We begin with an antibody Fv that sits against a DUF6894 domain-containing protein from Methylobacterium, mostly through its heavy-chain loops.

Here is the target: MPRYYLDLHDEQSTTRDTVGIECADGDAVGVMANRLLAEVAAHEPIIAGQKTLLASVRDEAGHVVYASTLNLTGTRVQIPAKVPPTQVILQVA

And here is the starting design: VH: QVQLVQSGAEVKKPGASVKVSCKAFGYKFFIYQIHWVRQAPGQGLEWVGWIFPALGITNYAQKFQGRVTMTRDTSISTAYMELSRLRSDDTAVYYCARSDDDIELGGIWGQGTMVTVSS VL: DIQMTQSPSSVSASVGDRVTIACRASESISNDLNWYQQRPGKAPQLLIYAASTLQSGVPSRFSGSGSGTDFTLTINSLQPEDFATYYCQQEKTTTLTFGGGTKLEIK

Computed backbone of the complex, before any changes:
Amino acid sequence: MPRYYLDLHDEQSTTRDTVGIECADGDAVGVMANRLLAEVAAHEPIIAGQKTLLASVRDEAGHVVYASTLNLTGTRVQIPAKVPPTQVILQVA
Amino acid sequence: QVQLVQSGAEVKKPGASVKVSCKAFGYKFFIYQIHWVRQAPGQGLEWVGWIFPALGITNYAQKFQGRVTMTRDTSISTAYMELSRLRSDDTAVYYCARSDDDIELGGIWGQGTMVTVSS
Amino acid sequence: DIQMTQSPSSVSASVGDRVTIACRASESISNDLNWYQQRPGKAPQLLIYAASTLQSGVPSRFSGSGSGTDFTLTINSLQPEDFATYYCQQEKTTTLTFGGGTKLEIK
Repeated sequence: MPRYYLDLHDEQSTTRDTVGIECADGDAVGVMANRLLAEVAAHEPIIAGQKTLLASVRDEAGHVVYASTLNLTGTRVQIPAKVPPTQVILQVA
Repeated sequence: QVQLVQSGAEVKKPGASVKVSCKAFGYKFFIYQIHWVRQAPGQGLEWVGWIFPALGITNYAQKFQGRVTMTRDTSISTAYMELSRLRSDDTAVYYCARSDDDIELGGIWGQGTMVTVSS
Repeated sequence: DIQMTQSPSSVSASVGDRVTIACRASESISNDLNWYQQRPGKAPQLLIYAASTLQSGVPSRFSGSGSGTDFTLTINSLQPEDFATYYCQQEKTTTLTFGGGTKLEIK
């Protein structure tokens, strides 16, 4: 089976894959690259703000043959205060 | 600081199984492969295989295929190697080691776990 | 699997000597070769990677050379702490293999 190398990039650093994985073809390795991004996002949580992750797939000749990006945006939402019972028809902010 | 800390020594009888742990500190556990290498007393180094923690993908040396299972628990940054149907020539120190950005079998090694198989 | 043959299996030398250790691969591994030092009771320590690149913190008296199938580790001006076992290891193929080791002993 062909061997592919999955490099991971975030806004702060690059992790270079020196080991690689064996995959049947480019579609199979694309699925693995997408899974890698999902796993990274799950293990590196954000509460508010933005995170961008990129996976680059290199073949044995060193050529990039696939790339995948994951963007995550989180936003806190303020819930308005409830109207007191004696002021059911008035909204006080 | 980056380090790998392994579980303690084990004494087993032939036919049993052993599970060695390797806990990672100081880096993102799931993005680098963990290799397992063993060394019988007075003998050389022998590669057993690796696991990629992010994906759970493994690669085993043919000699161990069917007897070794490598797993991980990413929630506690720990890799495991289980060797079954133990025999006396499995007596060895078992090391875990991490890949890095420039080297497949890198410079970060655990302290080793002695596994003794005797009747 | 690629067989790695180290020679000699052991060598006796004195402090201050120059020692060379050979490692031969059964087929070409380009420069995908590492050298490790192992002191008794310790984990292996990486000395050289990519055949000739010195790992950070390793003294300059250590050097590596070669490519393809024939590789050499050289230790210039041996020190007392250099008496250990040395291993070569290839990482060209998906199965990693080590040489049999060379034990360097005090004469």

All the structures and outcomes we discuss come from computation, with no experiment behind them. Binder residues are marked HC or LC, for heavy or light chain, and unmarked residues are the target's. Numbering runs sequentially along each chain.

CDR-H1 lies across Thr15 and the region from Val40 to Glu44. CDR-H2 covers a largely hydrophobic patch of Val19, Ile21, Met32 and Leu36. CDR-H3 hydrogen-bonds along the loop holding Arg16 and Thr18, while CDR-L3 meets Arg3. Each step is made on the best design so far and compared with it.

## Step 1: HC I57D

The binder bearing HC I57D is predicted to engage the target far less tightly than the starting design does. In CDR-H2, HC Ile57 rests against Ile21, whereas the aspartate variant cannot be placed reliably. A charge is probably costly beside this hydrophobic patch, and isoleucine stays.

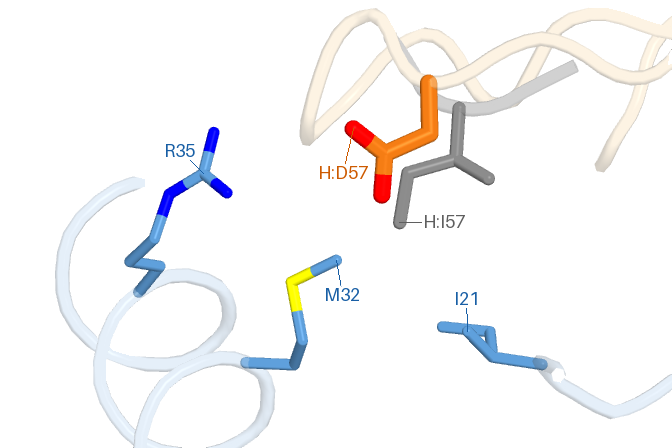
HC I57D, with the old side chain gray, the new one orange, and target residues Ile21, Met32 and Arg35 blue. Throughout, dashed lines are the polar contacts of just the one model drawn; only those that persist from model to model count as bonds in the text.

## Step 2: HC D100H

Introduced into CDR-H3, HC D100H compromises the predicted affinity. The backbone hydrogen bond to Thr18 survives, but over in CDR-H2, HC Leu55 loses Met32 and HC Ile57 loses Ile21. The histidine may shift how the whole binder sits, so we retain aspartate.

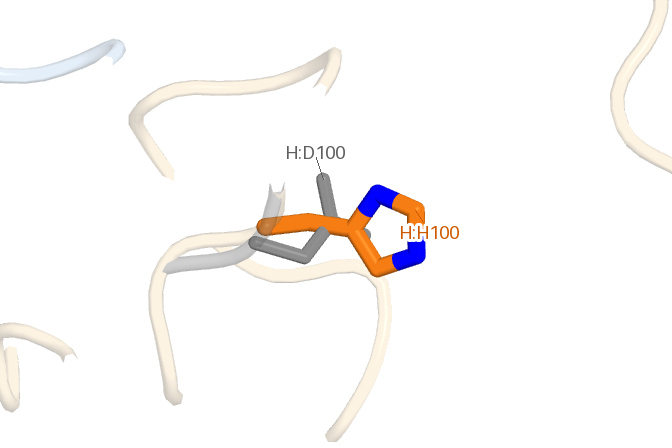
HC D100H, with no target residue near enough to be drawn.

## Step 3: LC T93S

Given LC T93S, we would expect essentially unaltered binding. Either side chain in this CDR-L3 position only grazes Arg3, and although HC Leu55 slips off Leu36, there is no evident cost. We continue with the starting design.

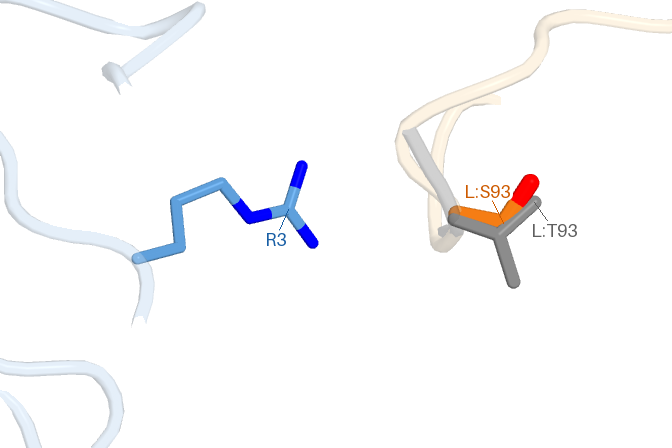
LC T93S beside the target's Arg3.

## Step 4: HC I31R

With HC I31R, the modelled binder holds the target more tightly than the starting design does. The old isoleucine, in CDR-H1, lies against Thr15. Arginine keeps that contact, reaches Leu8, hydrogen-bonds to Ser13 and forms salt bridges with Asp10 and Glu44.

Pairing a long, positive side chain with those acids seems to outweigh the like charge of nearby Lys51, and also the loss of HC Leu55's contact with Met32 and HC Asp101's backbone bond to Arg16. We carry this replacement forward.

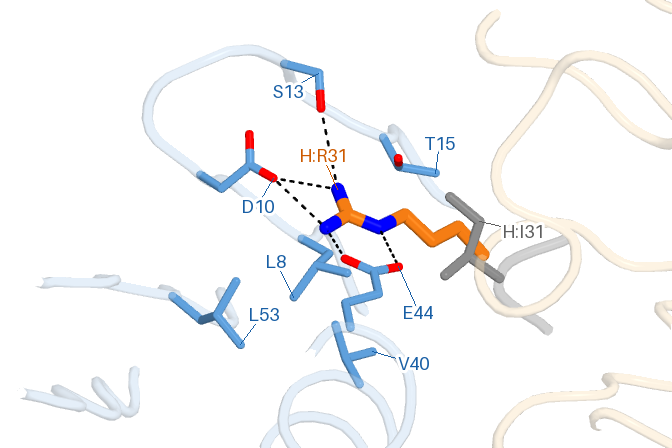
HC I31R among the target's Leu8, Asp10, Ser13, Thr15 and Glu44.

## Step 5: HC R31T and HC D101L

Introduced together, HC R31T and HC D101L severely compromise the computed affinity. No trustworthy pose emerges, so we can only note what is removed: the arginine that pairs with Asp10 and Glu44, and the CDR-H3 carboxylate that bonds to the backbone of Arg16. This step cannot apportion the blame, and we keep neither replacement.

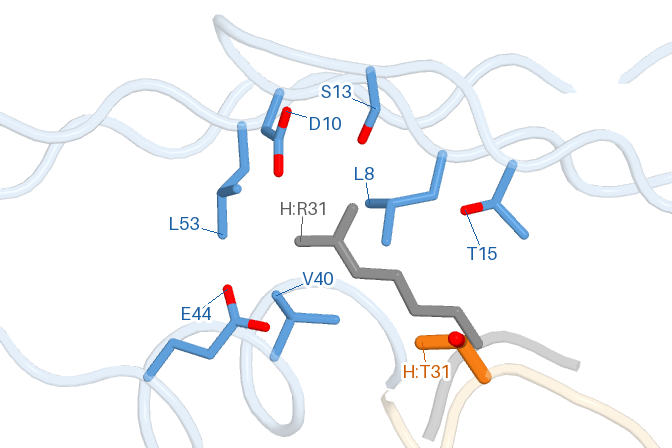
HC R31T with the target's Leu8, Asp10, Ser13, Thr15 and Glu44.

## Step 6: HC D101N

Given HC D101N, the model expects binding to stay about level. Asparagine, like aspartate, touches Arg16 and hydrogen-bonds to its backbone, so the charge appears dispensable. It also bonds to Thr14's backbone, leans on Thr15 and links its own backbone to Arg16, all without a net gain. Aspartate remains.

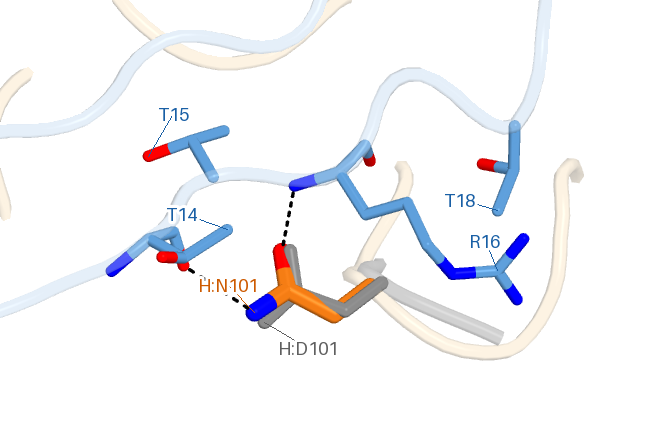
HC D101N alongside the target's Thr14, Thr15, Arg16 and Thr18.

## Step 7: LC T94Q

The binder bearing LC T94Q is predicted to engage about as tightly as the best design so far. Threonine and glutamine both lie against Arg3 and Glu22, so the extra length seems to offer CDR-L3 nothing new. We keep threonine.

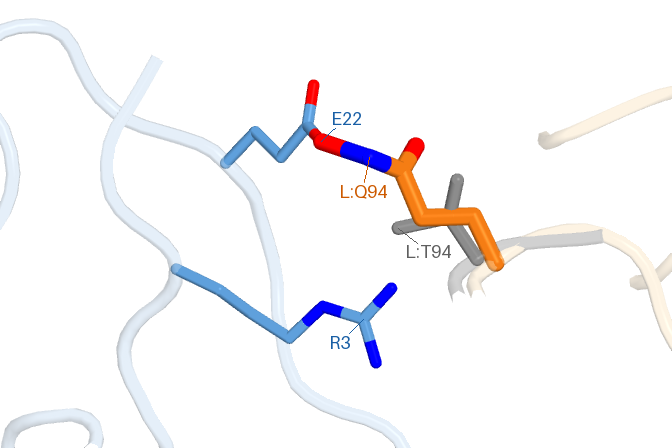
LC T94Q near the target's Arg3 and Glu22.

## Step 8: HC D101L

Introduced alone, HC D101L gives a greatly reduced predicted affinity. Leucine's side chain cannot make aspartate's hydrogen bond to the Arg16 backbone, and it merely brushes Arg16 and Thr18. Since asparagine is tolerated, that polar contact is probably what matters. We discard the leucine, which could by itself account for the large drop in step 5.

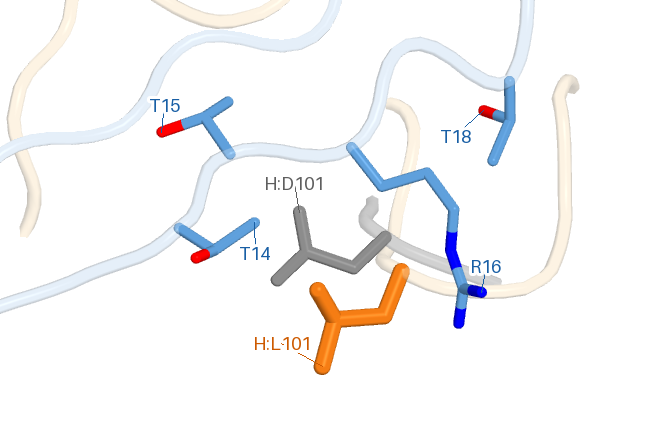
HC D101L alongside the target's Thr14, Thr15, Arg16 and Thr18.

## Step 9: HC I57V

With HC I57V, we would expect little change in binding. The isoleucine now rests on Met32, while the shorter valine scarcely reaches Met32 or Ile21. Elsewhere, HC Asp101 regains its backbone bond to Arg16. Recalling step 1, we can infer that staying nonpolar matters more here than close packing. Isoleucine is retained.

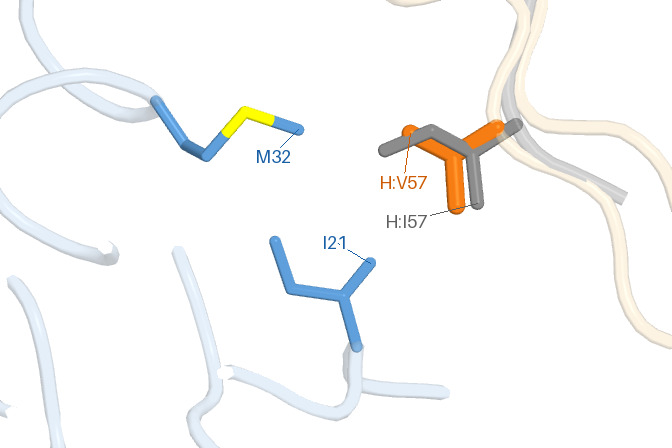
HC I57V facing the target's Ile21 and Met32.

## Step 10: HC F30I

The binder bearing HC F30I is computed to engage more tightly than the best design so far. This CDR-H1 position faces a target helix, where phenylalanine contacts Glu39 and His43, and isoleucine contacts Val40 and His43. A smaller aliphatic side chain may fit the helix better, though the contacts alone do not settle it, since phenylalanine also reaches Val40 in the starting design. We adopt the replacement.

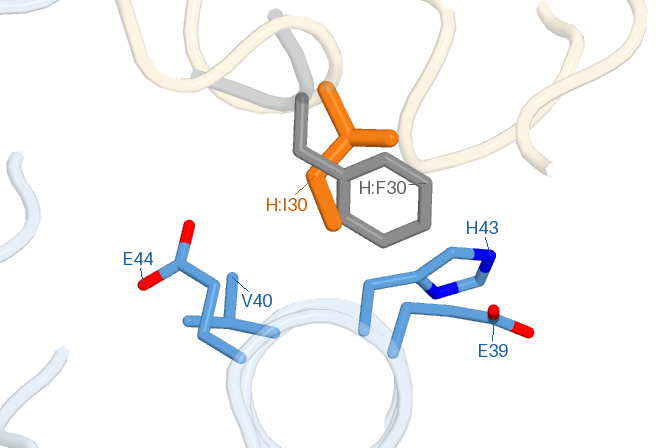
HC F30I with the target's Glu39, Val40, His43 and Glu44.

## Step 11: HC Q33Y and HC E104A

Introduced as a pair, HC Q33Y and HC E104A improve the predicted affinity. In CDR-H1, glutamine touches only Val19, whereas tyrosine spreads over Asp17, Val19 and Ile21 and hydrogen-bonds to Asp17. In CDR-H3, alanine preserves glutamate's contacts with Thr18 and Val19 while shedding the charge. HC Phe52 also gains Ile21.

The broader ring, the removal of a charge beside Val19, or both could be responsible. We carry both forward.

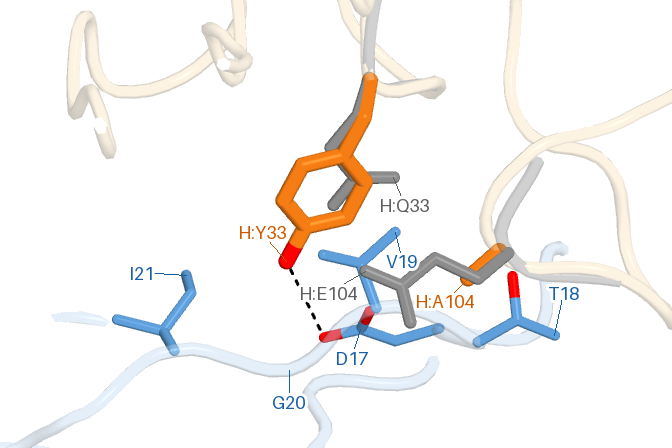
HC Q33Y and HC E104A along the target's loop from Asp17 to Ile21.

## Step 12: LC T93Q

Given LC T93Q, the model expects much the same binding. Glutamine, like threonine and serine, only skims Arg3, which suggests a side chain with little part in the interface. We leave threonine in place.

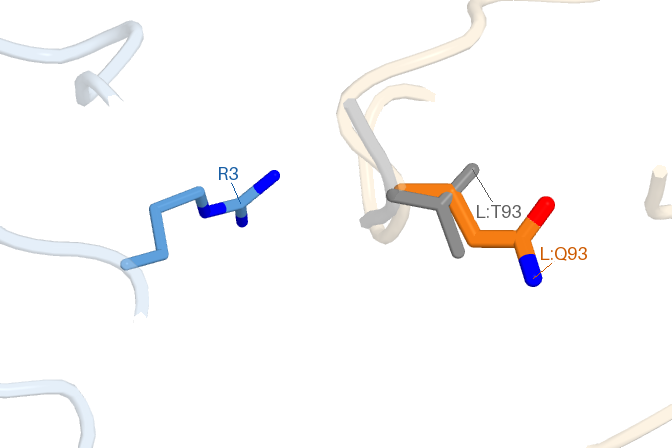
LC T93Q beside the target's Arg3.

## Step 13: HC I103S

With HC I103S, the modelled binder holds on about as tightly as the best design so far. This CDR-H3 residue bonds to Thr18 through its backbone, which serine supplies equally well. That probably explains why so different a side chain is tolerated. Isoleucine stays.

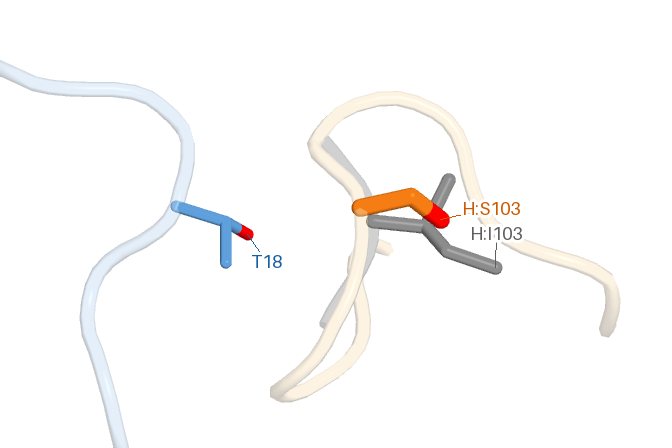
HC I103S next to the target's Thr18.

## Step 14: HC A54E

Introduced into CDR-H2, HC A54E sharply lowers the predicted affinity. Alanine makes only glancing contact with Leu36 and Glu39, and the glutamate variant has no dependable pose. A larger, negative side chain may crowd the helix or repel Glu39, so light contact need not mean spare room. We keep alanine.

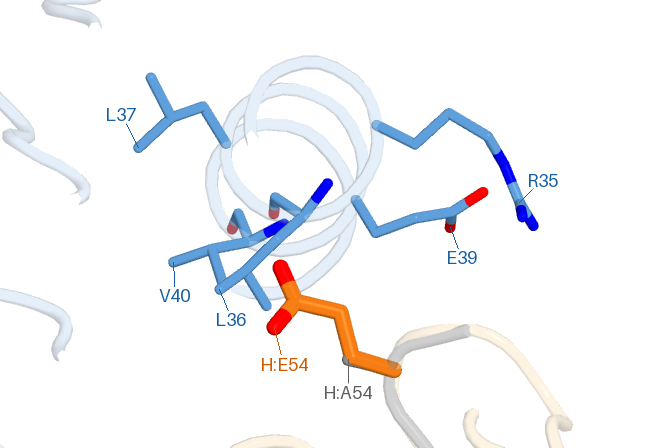
HC A54E laid onto the earlier design's pose, with the target's Arg35, Leu36, Leu37, Glu39 and Val40.

## Step 15: HC A104V

Given HC A104V, expected binding is roughly unaltered. Valine sits on Thr18 and Val19 just as alanine does. HC Phe52 loses Ile21 and LC Thr94 loses Glu22, without apparent penalty. Either small nonpolar residue seems to serve, and we continue with alanine.

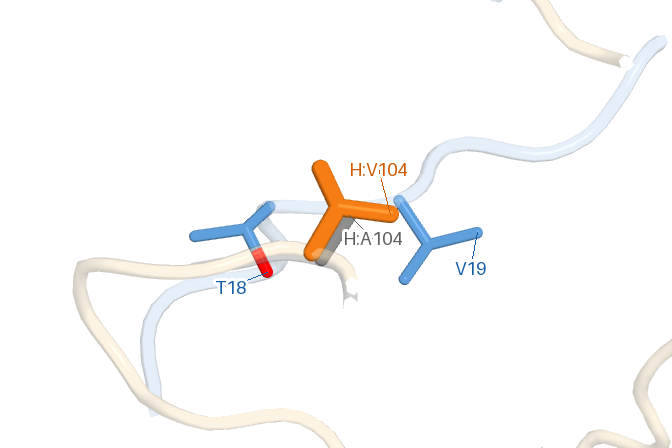
HC A104V with the target's Thr18 and Val19.

## Step 16: HC I30Y and HC D101G

The binder bearing HC I30Y and HC D101G is predicted to engage less tightly than the best design so far. Tyrosine keeps Val40 and His43 but trades Glu39 for Glu44, to which it hydrogen-bonds. Glycine retains the backbone bond to Arg16 and loses the one from aspartate's side chain. Earlier steps make both the returning ring and the missing polar group plausible causes, and neither replacement is kept.

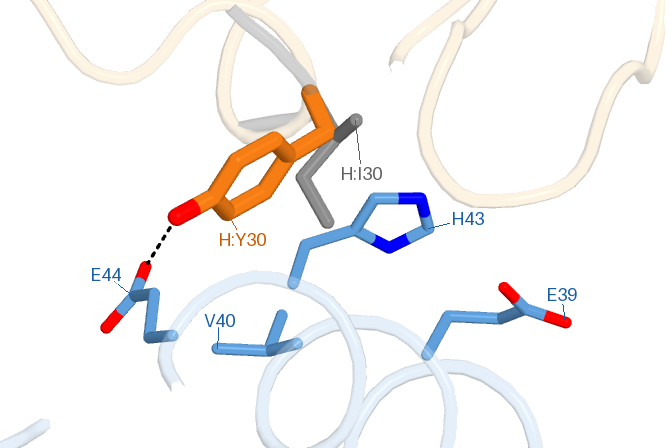
HC I30Y with the target's Glu39, Val40, His43 and Glu44.

## Step 17: HC I30L and LC T94R

Introduced together, HC I30L and LC T94R roughly conserve the computed affinity. Leucine covers Glu39, Val40 and His43, as isoleucine does. Arginine exchanges threonine's packing against Arg3 and Glu22 for a salt bridge with Glu22, and HC Phe52 loses Ile21. The replacements may each be neutral or may offset one another, and we adopt neither.

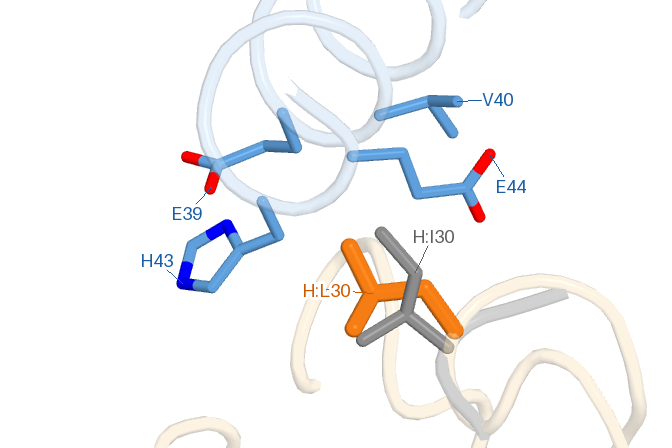
HC I30L facing the target's Glu39, Val40, His43 and Glu44.

## What the predictions favor

The best design overall comes from step 11 and carries HC F30I, HC I31R, HC Q33Y and HC E104A. It is predicted to bind far better than the start, with a confidently modelled interface.

Here is its sequence: VH: QVQLVQSGAEVKKPGASVKVSCKAFGYKFIRYYIHWVRQAPGQGLEWVGWIFPALGITNYAQKFQGRVTMTRDTSISTAYMELSRLRSDDTAVYYCARSDDDIALGGIWGQGTMVTVSS VL: DIQMTQSPSSVSASVGDRVTIACRASESISNDLNWYQQRPGKAPQLLIYAASTLQSGVPSRFSGSGSGTDFTLTINSLQPEDFATYYCQQEKTTTLTFGGGTKLEIK

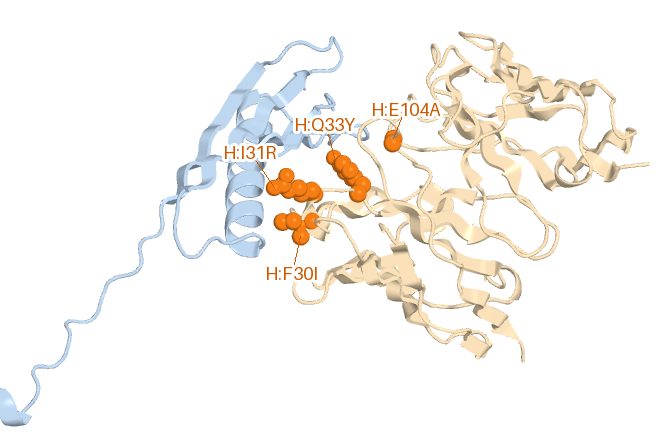
The whole final complex, with the target pale blue, the binder pale orange, and side chains that differ from the start as orange spheres.

So what does this target want? In CDR-H1, the predictions favor an aliphatic residue at HC 30 against the helix, and arginine at HC 31 to reach Asp10 and Glu44. They favor tyrosine at HC 33, over Asp17, Val19 and Ile21, in combination with a small nonpolar residue at HC 104.

CDR-H3 holds Arg16 and Thr18 largely through backbone bonds, with aspartate preferred over histidine at HC 100 and a short hydrogen-bonding side chain, aspartate or asparagine, at HC 101. CDR-H2 supplies hydrophobic cover through HC Trp50, HC Phe52, HC Leu55 and HC Ile57, of which only the last is tested here. HC Lys28, HC Thr74 and LC Lys92 add polar contacts, also untested. The side chains at HC 103, LC 93 and LC 94 appear more forgiving.

The changes the predictions warn against most strongly are an acidic residue at HC 54 or HC 57, and leucine in place of the polar side chain at HC 101.